Client: The surface my minibinder covers is a mostly helical patch, hydrophobic in the middle and polar at the rim, on a rubrerythrin diiron-binding domain-containing protein from an Altiarchaeales archaeon.

The target is: MEDKSNIIGIIFDFAIHLEEENHFFYNECALKVRDKEAKDMFNFLANEESKHRDIVINLKNKYLMDSDEEYQIGEIESGNISTEVIDKDEIVEKYDLLDVLNRAIYVEKQSIKLYKNLLNEEFPGYVKDALRRIIEEEERHLSILENEMKSVTDVGAFVDFREVTY

The 70-residue starting binder is: MIEIAKKVVKVMKERGLSRYEASILLYLAYFVKNDNEDLDDDETVKKALKFLKNYAPKAKKRFKKFYDKL

Here is the predicted structure of the unmutated complex.
Amino acid sequence: MEDKSNIIGIIFDFAIHLEEENHFFYNECALKVRDKEAKDMFNFLANEESKHRDIVINLKNKYLMDSDEEYQIGEIESGNISTEVIDKDEIVEKYDLLDVLNRAIYVEKQSIKLYKNLLNEEFPGYVKDALRRIIEEEERHLSILENEMKSVTDVGAFVDFREVTY
Amino acid sequence: MIEIAKKVVKVMKERGLSRYEASILLYLAYFVKNDNEDLDDDETVKKALKFLKNYAPKAKKRFKKFYDKL
């Protein structure tokens, strides 16, 4: 019979894995794109995923009251089991930029799906409040990415994701 | 997600995986499910396990302990 603590524990650890892989993905995107607006966007998204990782770690520790077992992010071979990263030194061509944006949109949708599924479970209010905050932030990230995808498609250029005009 | 996690915990107990190692299996199973939404949860976990087994001979030393349990 499964222990509820084990089930919930691996779900929290899975969420931490997801945020860390998303951080790695966005950081690699930022390193490989040449466009300044794209680089700024991907650096922002990488930092956001790192914040979400920290939130989930704190939720796990408080909810489970686990011993000090360390989470080991780099234990699995990267690139073969986890996040899809473009196997190129630089992301320059329009199709490669659109491909990376599609992957980023997929990443945000998977995060939203995960956290919405967790809201359906019995958790204390402080957990649900944190999950709702993360979902809202991921939905804003999705909107940013979808807007950039449209801009690259229509105009061939990124826009400053922070500038909301009229 | 809970249902797949239950099956992963069953595998964890059967194979002596740590909670961390089981979370890696759940991570892989989640993406297998998203790519193959028609799979039931048992088949999803089986595919994730098969993927890991196919990589076991190529695993780096530091992952050997985990892959030896697969």

Consultant: Every structure and binding verdict here is predicted rather than measured. Binder helices 1 and 2 cover the target's I7, I10, I11 and F14, and helix 2 continues toward its Y106, Q110 and K113. Each variant builds on the incumbent, the best design so far.

Client: What does Y20A+L26M+K60T do?

Consultant: It is predicted to weaken binding. Alanine loses Y20's contact with target H17, and methionine keeps L26's contacts with target I10 and F14 but misses I11. Position 60 has no steady partner either way. The pose shifts, possibly because of those losses.

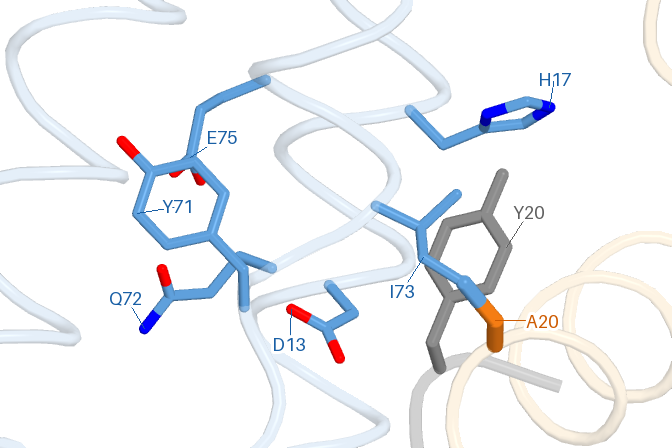
Y20A near target D13, H17 and Y71, with the old side chain gray, the new one orange and target residues blue. Throughout, dashed lines are the polar contacts of just the one model drawn; the description keeps to bonds found in a majority of the models.

Client: And K6R+V9I+L26N?

Consultant: That variant is far less likely to bind, by the model. It cannot be placed reliably, so its contacts are unknown. Binder K6 and V9 originally meet target I7, but my main suspect is polar asparagine replacing L26 against a hydrophobic patch.

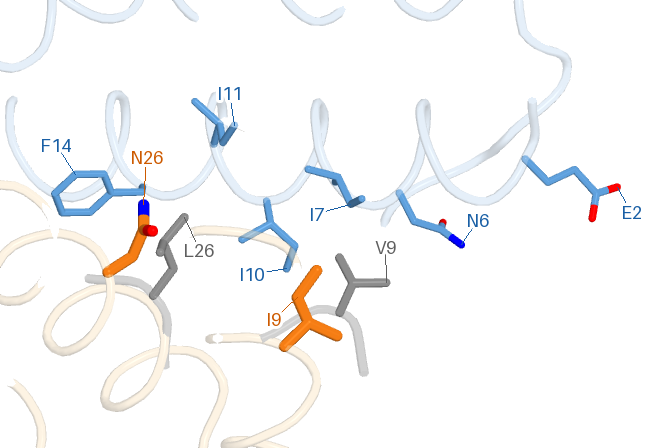
V9I and L26N beside target N6, I7, I10, I11 and F14.

Client: How about K13T+L26Q+K58M?

Consultant: It underperforms in silico, again without a trustworthy pose. In the incumbent, K13 only grazes the target and K58 has no lasting contact, which suggests that losing the nonpolar L26 is the problem.

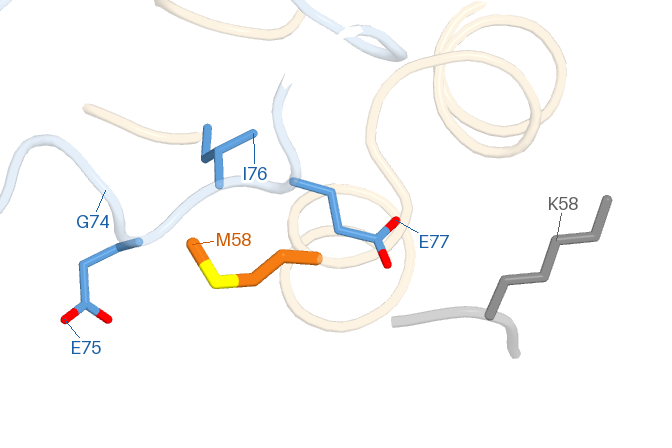
K58M near target E75, I76 and E77, with the variant laid onto the earlier pose.

Client: What happens with S23P+Y55H?

Consultant: It is predicted to bind worse, and its placement is uncertain. Binder S23 normally touches target I10 and D13 and hydrogen-bonds to H17, while Y55 has no steady partner. Proline lacks serine's hydroxyl and may distort helix 2.

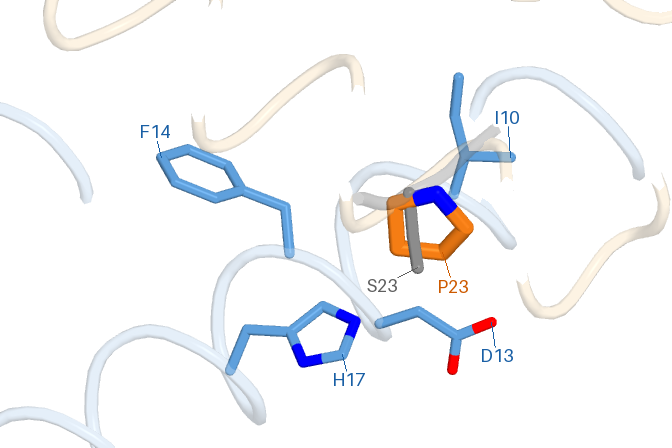
S23P, laid onto the earlier pose, beside target I10, D13, F14 and H17.

Client: And Y30H+A56S+F63W?

Consultant: This outperforms the start in silico and becomes the incumbent. Histidine keeps tyrosine's contact with target F14 and hydrogen bond to the Q110 backbone, while adding a bond to Q110's side chain and contacts with K113 and L114. The pose shifts, and position 63 on helix 4 trades target E77 for D13, I16 and H17. S56 makes no steady contact. The compact polar histidine and broad tryptophan may both help, but their effects cannot be separated.

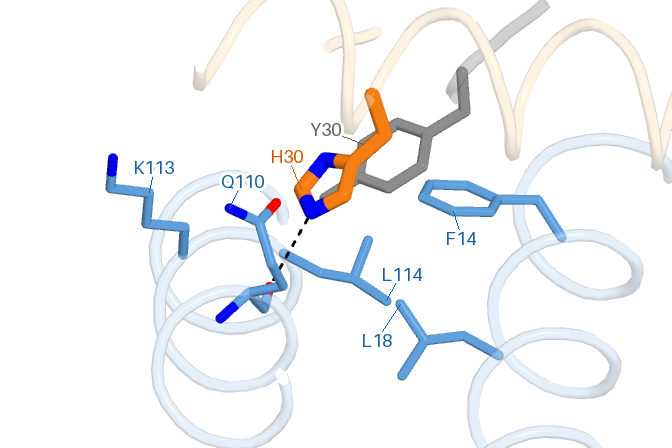
Y30H among target F14, Q110, K113 and L114.

Client: From there, what does V9P+K58I+K65Q do?

Consultant: It is predicted to weaken binding greatly. Proline loses V9's contacts with target N6 and I7 and plausibly disrupts helix 1. Binder I58 meets target E21, I86 and I91, but in a different pose, while position 65 remains unengaged.

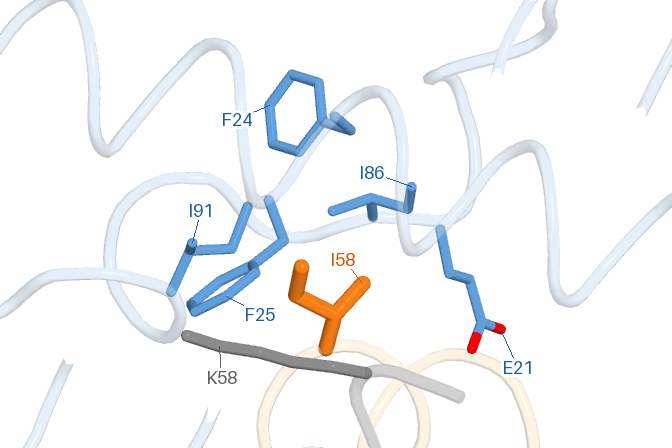
K58I near target E21, I86 and I91, with the old binder laid onto the new pose.

Client: How does A22F+H30S+W63T fare?

Consultant: It is far inferior by the score, and no dependable pose emerges. Serine and threonine are probably too small to replace the rings against target F14 and I16, and phenylalanine may crowd the spot where A22 meets target I10.

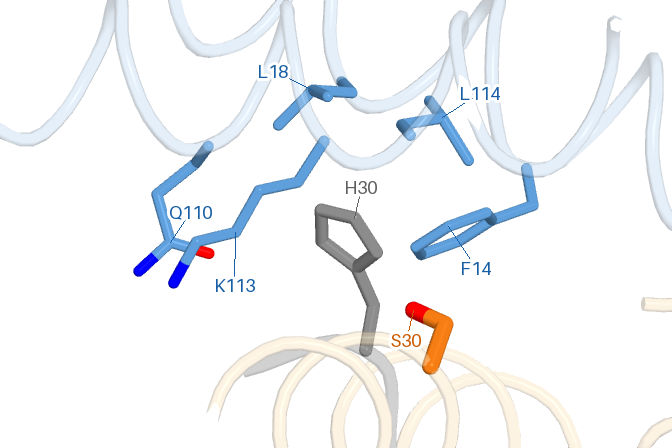
H30S facing target F14, Q110, K113 and L114.

Client: What about I2M+N34F+F66Y?

Consultant: It is predicted to bind much worse. Phenylalanine cannot make N34's hydrogen bond to target Q110. Binder F66 rests against target I16, E20, R53 and I57, whereas tyrosine only skims the surface in a shifted pose. Methionine gains target I7 and I8, apparently too little to compensate.

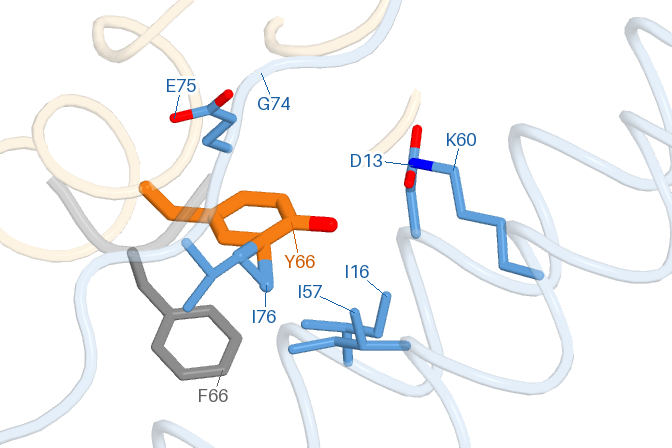
F66Y near target D13, I16 and I57, with the old binder laid onto the new pose.

Client: And I2M+K46E+F51N?

Consultant: This is predicted to strengthen binding, and all three mutations carry forward. Methionine keeps the backbone hydrogen bond to target E121, and its flexible, nonpolar chain again reaches I7 and I8. That is a plausible cause, although positions 46 and 51 on helix 3, without steady target contacts, could act indirectly.

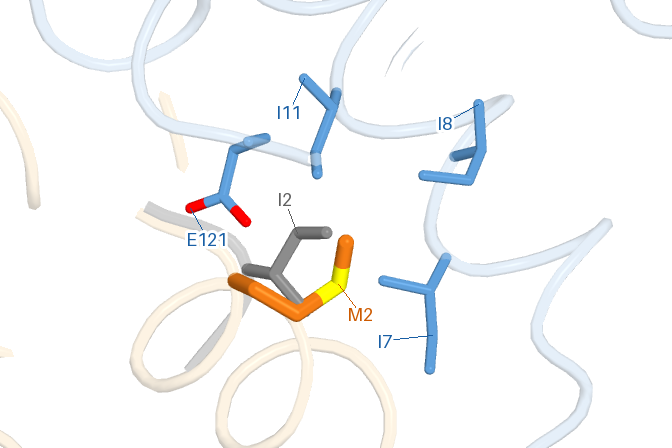
I2M beside target I7, I8, I11 and E121.

Client: What comes of F31I+T44V+W63F?

Consultant: It underperforms the new incumbent in silico. Isoleucine retains target Q110 but loses F31's contacts with L18 and Y106. Position 63 exchanges target D13 for E20 as the pose shifts, and position 44 stays unengaged. The smaller side chains at 31 and 63 may cover the surface less well.

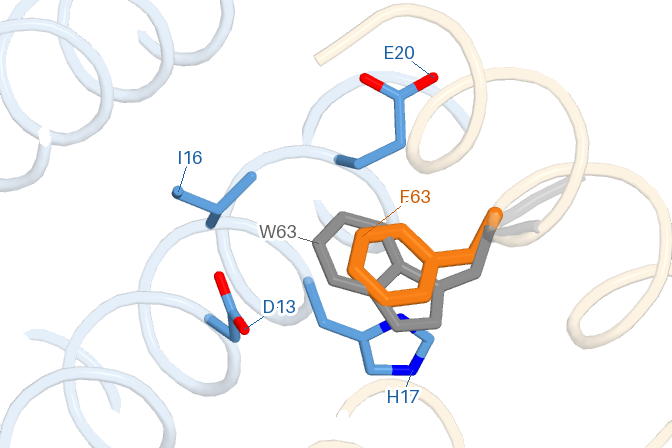
W63F near target D13, I16, H17 and E20, with the old binder laid onto the new pose.

Client: And N34E+A59Y+R62L?

Consultant: By the model, it is much less likely to bind. Glutamate forms a salt bridge with target K113 but gives up the Q110 hydrogen bond. Leucine loses R62's salt bridge to target E21 and contact with F24, and position 59 still only brushes E21. The lost polar pairings probably outweigh the new one.

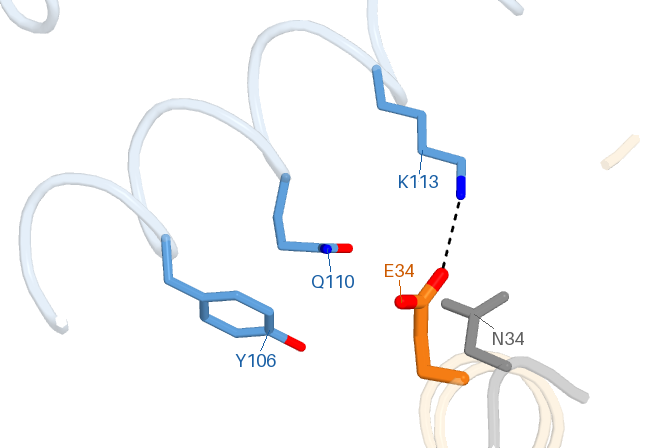
N34E near target Y106, Q110 and K113, with the old binder laid onto the new pose.

Client: How does H30Q+D35G+R62K compare?

Consultant: It is far inferior by the score. Of H30's target partners, glutamine keeps only F14, and glycine removes D35's hydrogen bond to target Y106. Lysine holds neither target E21 nor F24, hinting that positive charge alone cannot replace arginine's reach and flat guanidinium group.

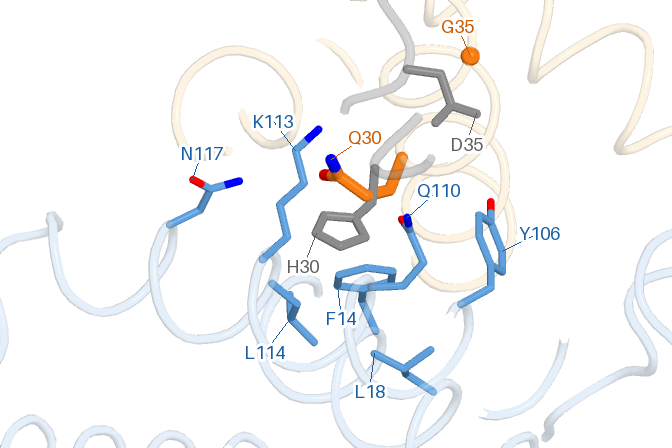
H30Q and D35G opposite target F14, Y106, Q110 and K113.

Client: What about V9F+Y27E+F31Y?

Consultant: It is predicted to bind worse. Glutamate hydrogen-bonds to target H17 but loses L18 and sits near E21, where like charges probably repel. Y31 loses target L18 and Y106. F9 spreads onto target D3, N6 and I10 without rescuing the variant.

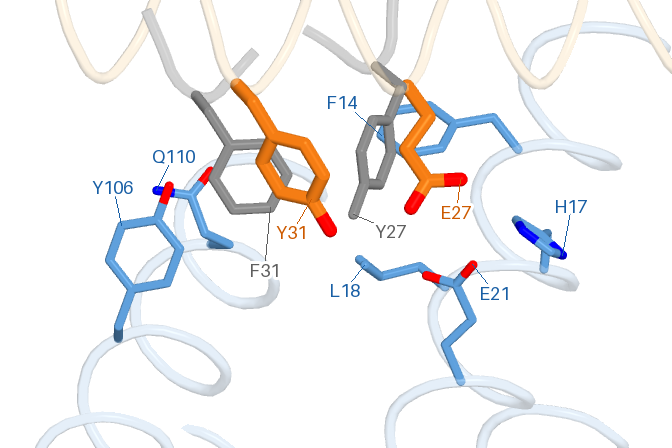
Y27E and F31Y near target H17, L18, E21 and Y106.

Client: And V45I+A59S?

Consultant: That variant is superior by the score and becomes the incumbent. Position 45 has no steady contact before or after, and serine, like alanine, only grazes target E21, now also D87. Elsewhere, binder M1 gains target I11 and L118 while other contacts lapse. The contacts do not clearly explain the gain.

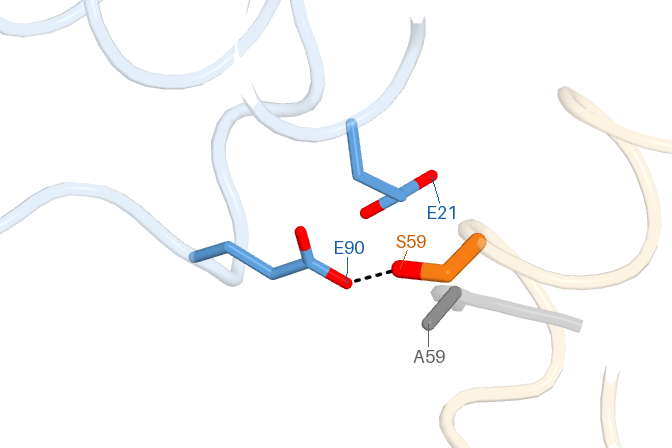
A59S near target E21 and E90.

Client: What does I24H+Y67N do?

Consultant: It is predicted to weaken binding sharply. Position 24 keeps its contact with target H17 and adds a hydrogen bond, but asparagine loses Y67's bond to target D13, perhaps for lack of reach. Binder W63 also slips off target I16 as the pose shifts.

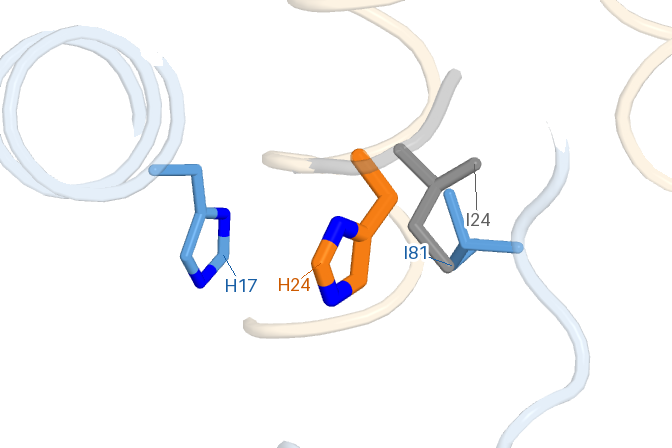
I24H near target H17 and I81, with the old binder laid onto the new pose.

Client: How about K13S+L26F+Y67Q?

Consultant: It underperforms badly in silico. Serine drops K13's salt bridge to target D3, and glutamine loses Y67's bond to target D13. F26 meets the same residues as leucine, though its bulk may help shift the pose. Both variants replacing Y67 fare poorly, but neither isolates it.

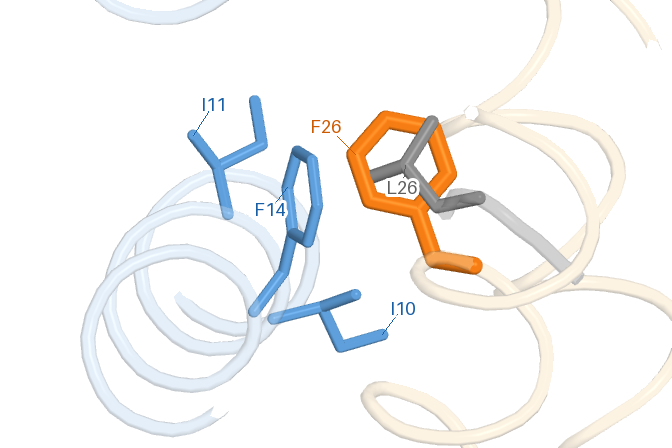
L26F against target I10, I11 and F14.

Client: And F31Y+R62S+F66L?

Consultant: It is predicted to bind far worse. Y31 keeps target Y106 and Q110, so suspicion falls on helix 4. There, serine loses target E21 and F24, leucine loses E20, R53, I57 and I81, and binder W63 leaves target I16 and H17.

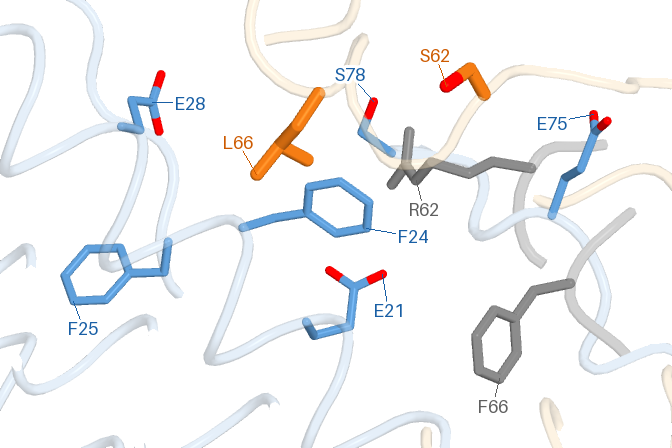
F66L and R62S near target E21, F24 and E28, with the old binder laid onto the new pose.

Client: What happens with S23L+N34D+S56R?

Consultant: Binding is far less likely, by the model. Locally there are gains, as L23 adds target H17 and D34 adds bonds to target Y106 and K113, while R56 has no steady partner. However, binder D35 and E37 lose their bonds to Y106 and K113 on the target, and L26 leaves target I10. Aspartate may compete with its acidic neighbours, and the bulkier leucine may displace helix 2.

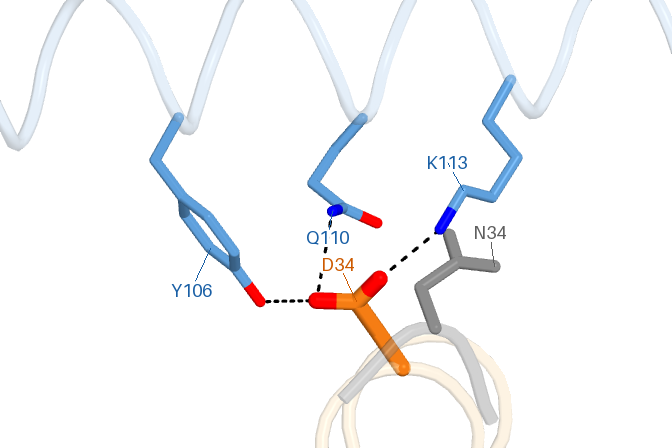
N34D beside target Y106, Q110 and K113.

Client: And H30M+D35L+S59H?

Consultant: By the score, it is greatly inferior. Methionine keeps target F14 and L114 but loses K113 and the bond to Q110's backbone. Leucine cannot hydrogen-bond to target Y106, and H59 hardly reaches target E21. Nonpolar contact alone seems insufficient at this rim.

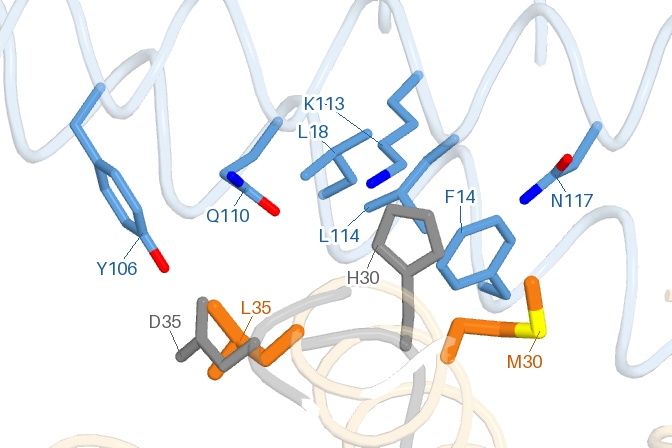
H30M and D35L near target F14, Y106, Q110 and L114.

Client: Which design is best overall?

Consultant: The one carrying I2M+Y30H+V45I+K46E+F51N+A56S+A59S+F63W. It is predicted to bind far better than the start, with a confidently modelled interface.

Its sequence is: MMEIAKKVVKVMKERGLSRYEASILLYLAHFVKNDNEDLDDDETIEKALKNLKNYSPKSKKRWKKFYDKL

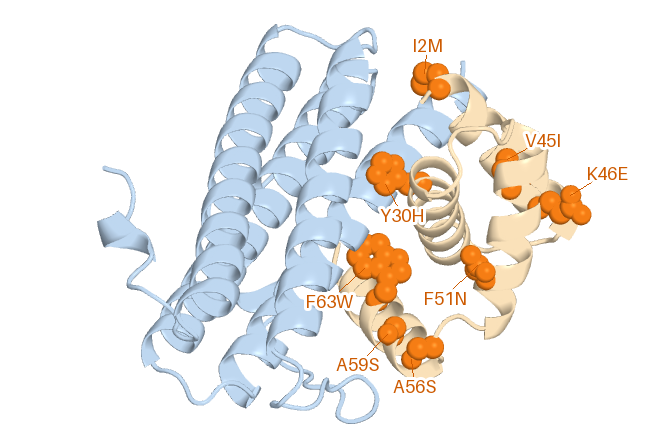
The whole final complex, with the target pale blue, the binder pale orange and side chains that differ from the start as orange spheres.

Client: So what does this target want from a binder?

Consultant: The predictions favor a nonpolar centre, with binder M1, M2, V9, L26 and Y27 covering target I7, I8, I10, I11, F14 and L18. At the rim they favor hydrogen bonders, H30 and N34 for target Q110 and D35 for target Y106, alongside the aromatic F31. On helix 4 they favor large side chains: arginine at 62 for target E21, tryptophan at 63 for I16 and H17, phenylalanine at 66 for the surface around I57, and tyrosine at 67 for D13.

Because the mutations come in groups, each preference is an inference. Still, the predictions argue against proline in the contacting helices, polar residues at 26, negative charge at 27, purely nonpolar replacements at 30, 34 and 35, and smaller side chains at 62, 63, 66 and 67.